The target is the DCD domain of NRP-A, a soybean (Glycine max) protein, and the binder is an antibody Fv.

Target sequence: ETIGGYIFVCNNDTMAENLQRQLFGLPPRYRDSVRTITPGLPIFLYNYSTHQLHGIFEAASFGGSNIDPTAWEDKKCPGESRFPAQVQVITRKVCEPLEEDSFRPILHHYDGPKFRLELSVPEALSLLDIFAN

Starting design: VH: QVQLVQSGAEVKKPGASVKVSCKGSGYTFSYYDLHWVRQAPGQRLEWIGEIEIDMGIKKYNQKFKGRVTLTVDISASTAYMELSSLRSEDTAVYYCARDLNDDDSNNLEIWGQGTLVTVSS VL: DVVMTQSPLSLPVTPGEPASISCRSSQSRLSSNASKFLNWYLQKPGQSPQLLIYGGSKRLSGVPDRFSGSGSGTDFTLKISRVEAEDVGVYYCMQATRKSNTFGQGTKVEIK

Binder residues carry H: or L: for the heavy or light chain, target residues have no prefix, and numbering is sequential along each chain. The site includes a largely hydrophobic patch (V9, L26, P27, Y30, Y48), the neighboring R29, and a loop running from H108 to L117, with E100, D101 and R104 on a helix nearby.

All structures and outcomes here are computed predictions, not measurements. Each mutant is built on and compared with the template, the best design so far.

Does L:R98L improve, impair or maintain binding? Prediction: It probably impairs it.

In CDR-L3, arginine lies against the like-charged R104 and forms a backbone hydrogen bond with G112. Leucine keeps both contacts and removes the repulsion, so the local picture doesn't explain the result.

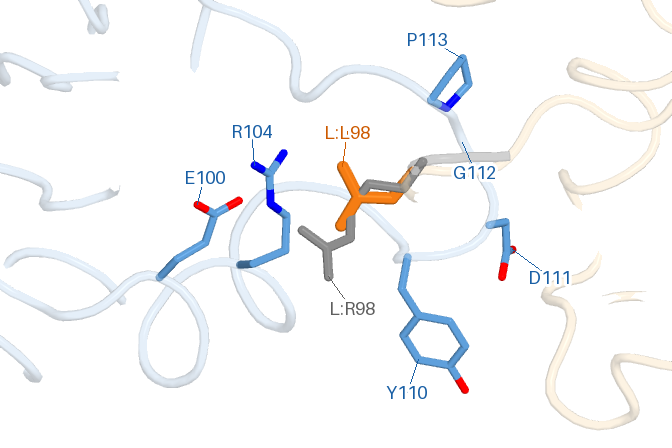
L:R98L near R104 and G112, with the old side chain gray, the new one orange and target residues blue. These views use one predicted model apiece and draw its polar contacts as dashes; some don't hold up in repeat predictions, and the text doesn't count them.

Would L:R98P leave binding unaffected? Prediction: Yes, essentially unaffected.

Proline, which has no backbone NH, loses the hydrogen bond to G112 but rests against R104, D111 and G112. The extra packing may offset the loss.

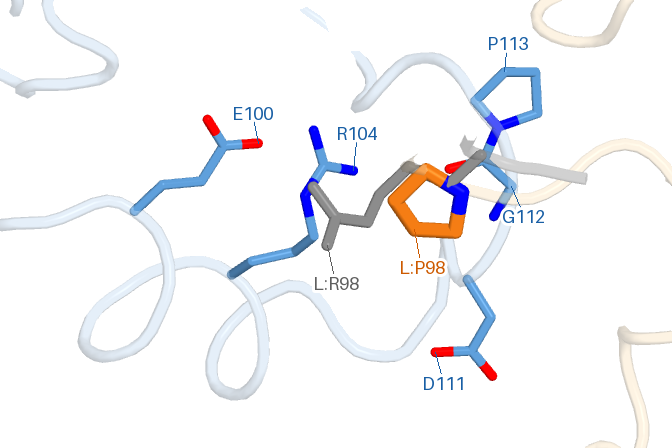
L:R98P beside R104, D111 and G112.

Does binding rise after H:D33E+L:T97Y? Prediction: No, it falls.

H:D33 in CDR-H1 forms salt bridges with R29 and K114, while L:T97 only grazes the loop around G112. The mutant cannot be placed reliably. A longer acid may misalign the bridges, or tyrosine may crowd the loop.

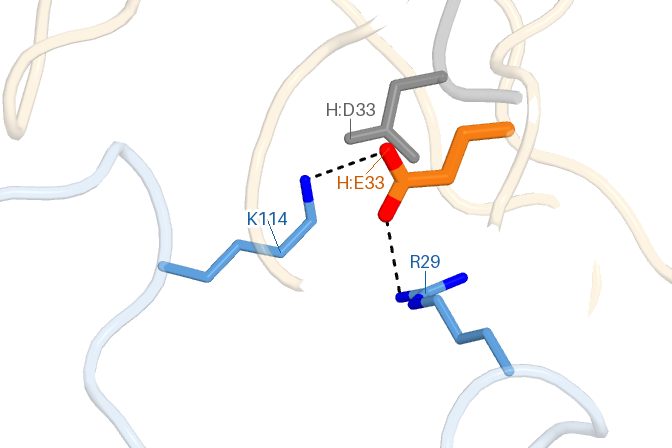
H:D33E with R29 and K114.

Is binding lost with L:K99Y? Prediction: No, it's preserved.

Neither lysine nor tyrosine holds a lasting target contact from this CDR-L3 position, which may explain the tolerance. Elsewhere, H:D54 loses its salt bridge to R29 and H:M55 gains packing against Y48.

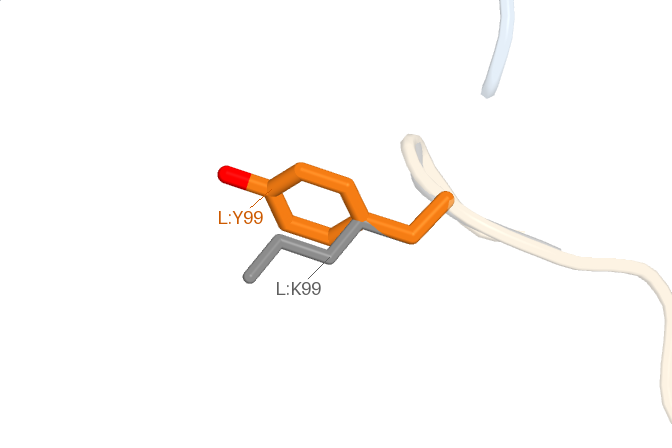
L:K99Y, with the old binder laid onto the new pose and no target residue close enough to draw.

What's the effect of H:M55F+L:F37Y on binding? Prediction: Neutral.

In CDR-H2, methionine touches V9 and P27; phenylalanine also reaches L26, Y30 and Y48. Meanwhile, tyrosine in CDR-L1 keeps G112 and P113 but gives up D111. The edits may cancel, or each may matter little.

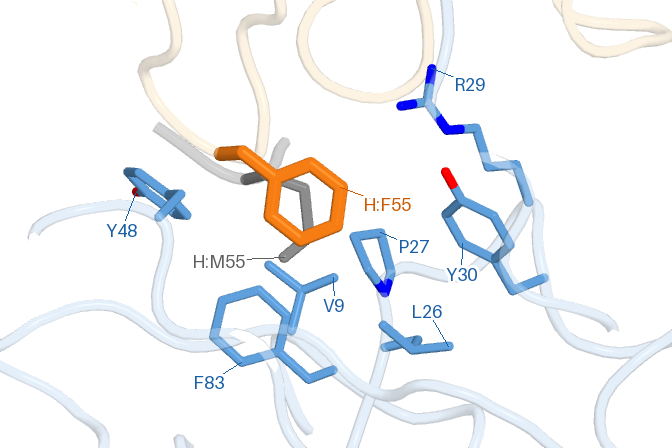
H:M55F among V9, L26, P27, Y30 and Y48.

Does H:I57F+L:L30K outperform the template? Prediction: No, it underperforms.

Phenylalanine sits against Y48 as isoleucine does, finding no new partner for its extra bulk. Lysine loses leucine's faint touch on D111, and L:R98 no longer packs against R104. Either edit could be responsible.

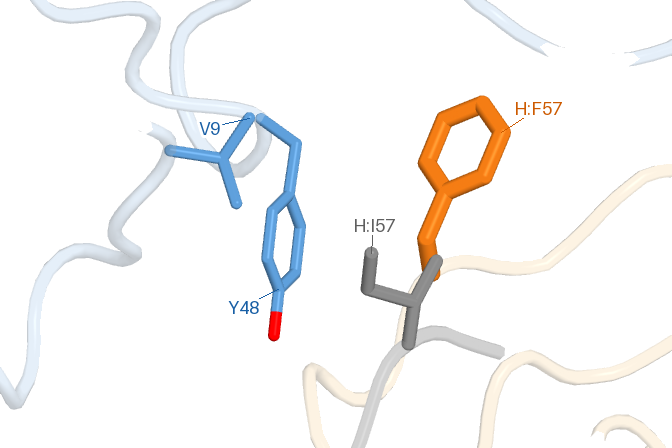
H:I57F with V9 and Y48.

Does L:R98M improve, impair or maintain binding? Prediction: It likely maintains it.

Methionine stays against R104, dropping both the charge repulsion and the backbone bond to G112. Together with proline, it suggests that this template doesn't need a positive charge here.

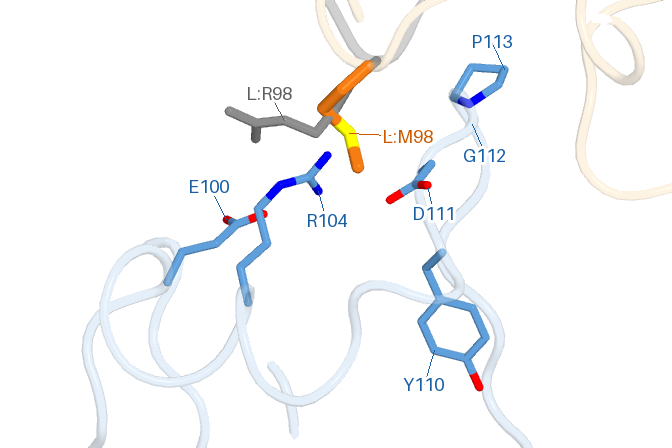
L:R98M near E100, R104 and G112.

Would H:D54W+H:M55F leave binding unaffected? Prediction: No, binding would drop sharply.

H:D54 pairs with R29 and touches P27, while H:M55 covers V9 and P27. The mutant has no trustworthy pose. Since H:M55F is tolerated alongside L:F37Y, suspicion falls on replacing a small acid with bulky tryptophan, though that edit isn't tested alone.

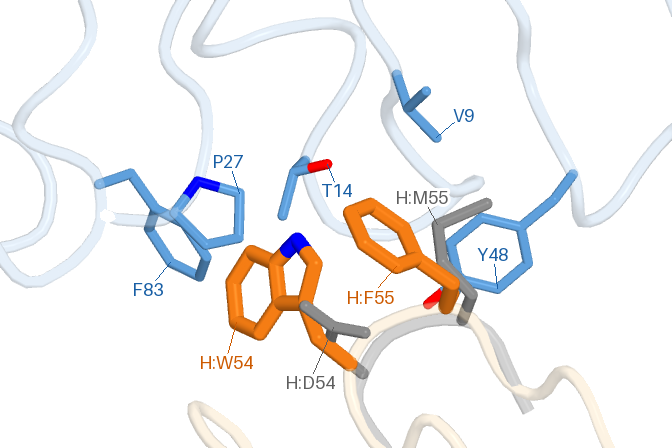
H:D54W+H:M55F near V9, P27 and Y48, with the old binder laid onto the new pose.

Does binding rise after H:Y31V+L:A96L? Prediction: No, it falls a long way.

In the template, tyrosine rests on P28 and alanine on P113; how the mutant sits is uncertain. Valine may be too short to replace the ring, or leucine too large for the space beside P113.

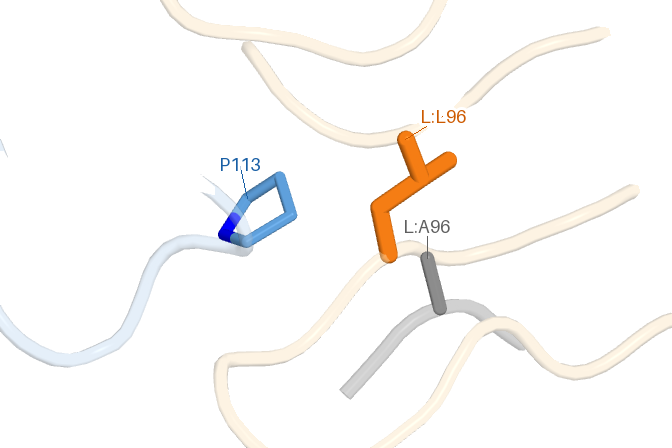
L:A96L beside P113.

Is binding lost with H:I57W+H:N106Q? Prediction: Yes, it declines steeply.

H:I57 meets Y48, and H:N106 in CDR-H3 meets P113. Both replacements are larger, so crowding is plausible, but there is no dependable structure to confirm it.

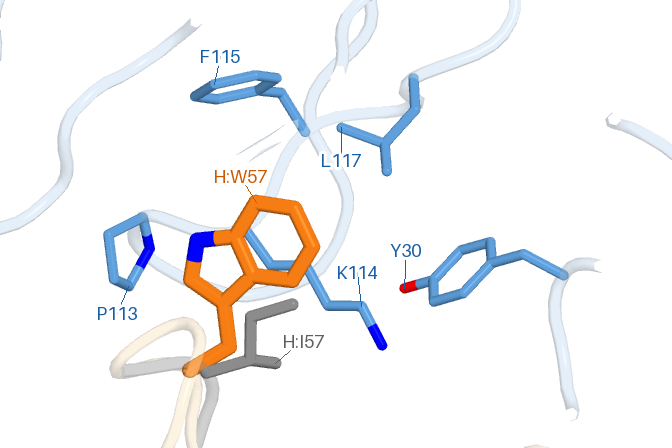
H:I57W near Y30, P113 and F115, with the old binder laid onto the new pose.

What's the effect of H:E52R+H:D102E on binding? Prediction: Positive.

H:52 trades a salt bridge with R29 for a hydrogen bond to Y30, despite bringing two positive charges together. H:102 has no stable target contact before or after. The benefit may be indirect, since new salt bridges join H:E50 to K114 and H:D104 to R116. Neither edit can be credited alone, and both enter the template.

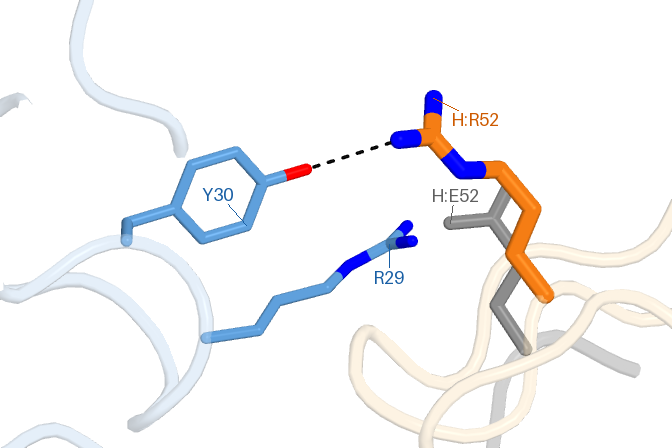
H:E52R with R29 and Y30.

Does H:M55W+H:D103L outperform the template? Prediction: No, it probably underperforms.

Tryptophan adds L26, F83 and a hydrogen bond to Y30 to methionine's contacts. Leucine brushes H109, where aspartate has no steady partner. However, the bridge from H:E50 to K114 and the bond from L:R98 to G112 disappear, perhaps outweighing the local gains.

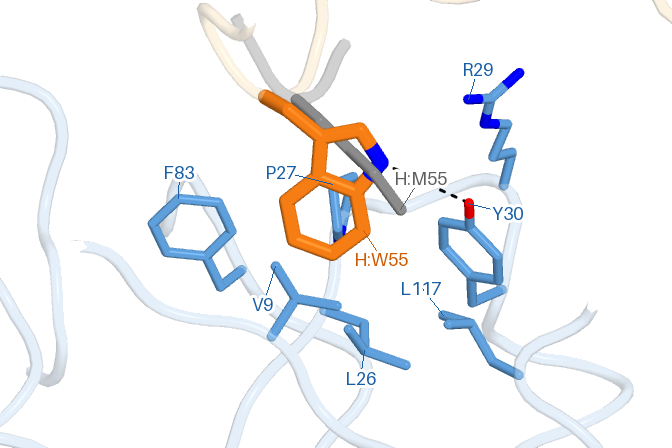
H:M55W among V9, L26, P27, Y30 and F83.

Does L:N33D improve, impair or maintain binding? Prediction: It likely maintains it.

This CDR-L1 asparagine has no regular partner, whereas aspartate touches H109 and hydrogen bonds to it. Losses elsewhere, including the bridge from H:E50 to K114, may balance that gain.

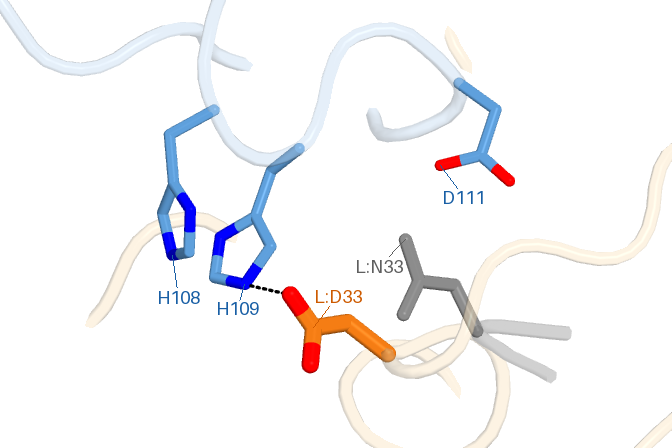
L:N33D near H108, H109 and D111.

Would L:F37T leave binding unaffected? Prediction: Yes, essentially unaffected.

Phenylalanine lies across H109, D111, G112 and P113, while the smaller threonine only skims the last two. The contacts don't readily explain why this costs so little, although L:S31 picks up packing against D111.

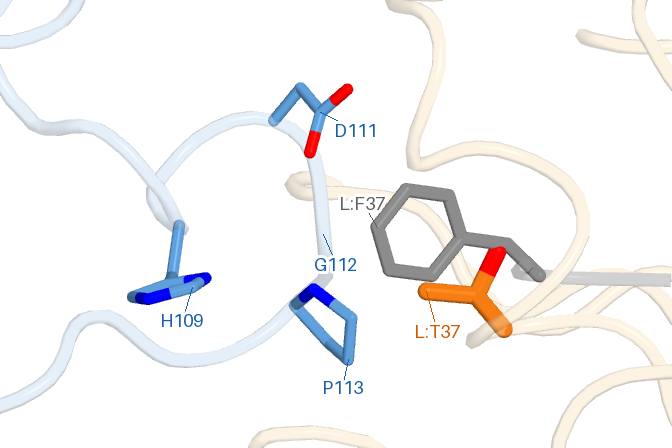
L:F37T facing H109, D111, G112 and P113.

Does binding rise after H:M55F+L:K99N? Prediction: Yes, it rises.

Phenylalanine keeps methionine's contacts with V9, P27 and Y30 and its backbone hydrogen bond to Y48, then adds L26. L:99 still has no steady contact. A ring plausibly suits this hydrophobic patch, but H:M55F has appeared before without a gain, so the changed template or the lost lysine charge may also matter. Both edits join the template.

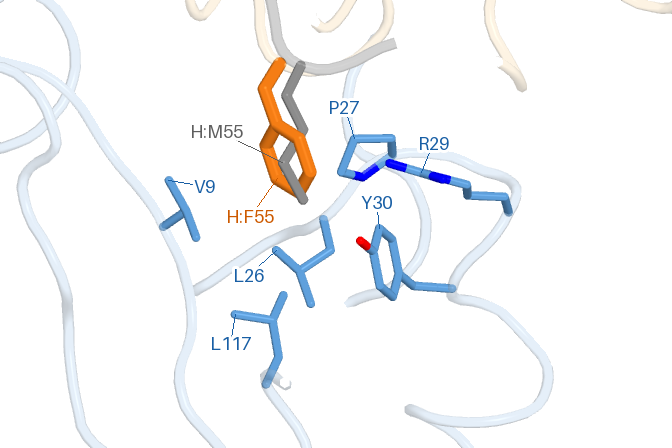
H:M55F against V9, L26, P27 and Y30.

Is binding lost with H:F55L+L:R98Y? Prediction: Yes, it declines.

Leucine retains only P27 and Y30, letting go of V9, L26 and the bond to Y48. Tyrosine gains backbone bonds to D111 and G112, but forfeits the salt bridges that L:R98 makes with E100 and D101 in this template. Either loss could account for the decline.

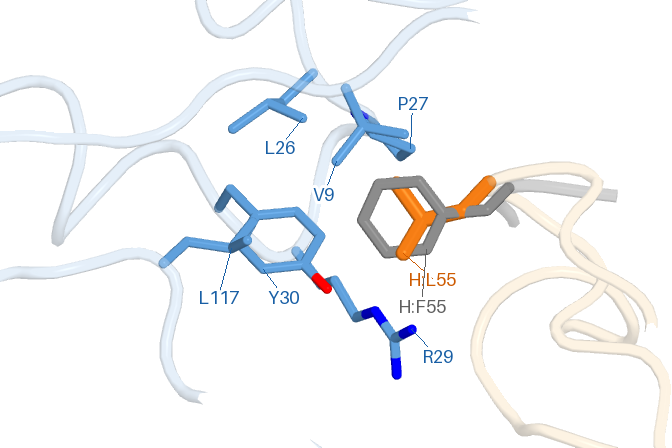
H:F55L near V9, L26, P27 and Y30.

What's the effect of H:F55M+H:N101G on binding? Prediction: Negative.

Methionine holds just V9 and P27, losing L26, Y30 and the bond to Y48. That fits a preference for phenylalanine, but glycine also removes a slight contact with R29 and may loosen CDR-H3.

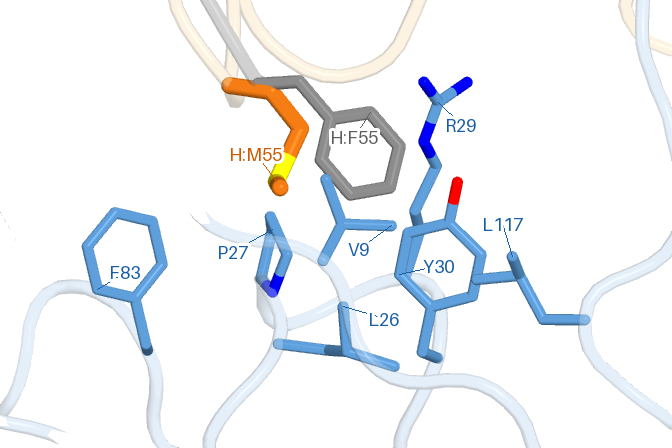
H:F55M near V9, L26, P27 and Y30.

Does H:D104E outperform the template? Prediction: Yes, it outperforms it.

In CDR-H3, aspartate touches K114 and forms a salt bridge with R116. Glutamate keeps both, adds packing against H109 and F115, and hydrogen bonds to H109. One extra methylene apparently extends the reach while preserving the charge pairing. The edit is kept.

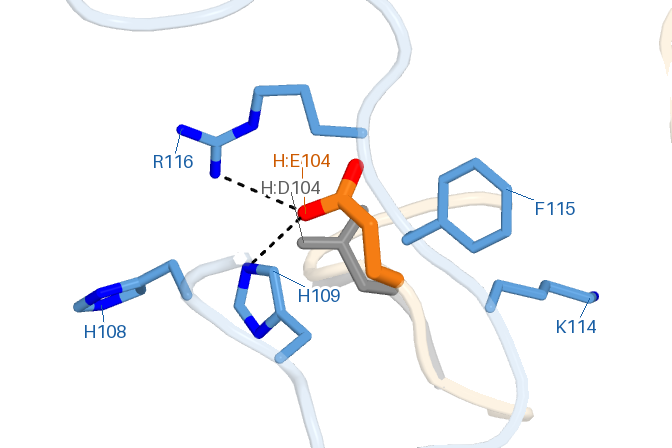
H:D104E with H109, K114, F115 and R116.

The best design overall carries H:E52R+H:M55F+H:D102E+H:D104E+L:K99N. It has a confidently modelled interface and is predicted to bind far better than the start.

Final design: VH: QVQLVQSGAEVKKPGASVKVSCKGSGYTFSYYDLHWVRQAPGQRLEWIGEIRIDFGIKKYNQKFKGRVTLTVDISASTAYMELSSLRSEDTAVYYCARDLNEDESNNLEIWGQGTLVTVSS VL: DVVMTQSPLSLPVTPGEPASISCRSSQSRLSSNASKFLNWYLQKPGQSPQLLIYGGSKRLSGVPDRFSGSGSGTDFTLKISRVEAEDVGVYYCMQATRNSNTFGQGTKVEIK

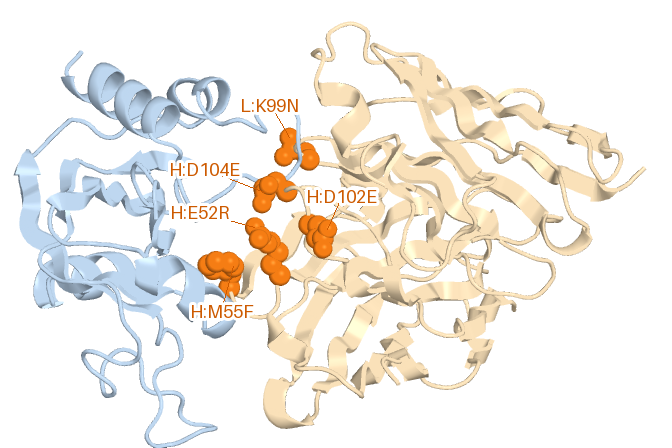
The final complex, with the target pale blue, the binder pale orange and side chains that differ from the start as orange spheres.

Against this target, the predictions favor heavy-chain acids around the site's positive charges: H:D33 and H:D54 for R29, and H:D33, H:E50 and H:D99 for K114. Glutamate at H:104, spanning H109 and R116, is the one gain traced to a single edit. Charge matching isn't the whole story, since H:R52 is accommodated near both R29 and K114.

For the hydrophobic patch, they favor phenylalanine at H:55, on evidence from paired edits, with H:I57 against Y48 and H:Y31 over P28. Compact L:A96 and H:N106 meet P113, while L:37 and L:98 tolerate some variety.

The predictions argue against tryptophan at H:54 or H:57, probably at H:55 too, and suggest caution about shrinking H:31 or enlarging H:33 or the residues around P113. Each of these warnings comes from a double mutant, so the individual culprits remain uncertain.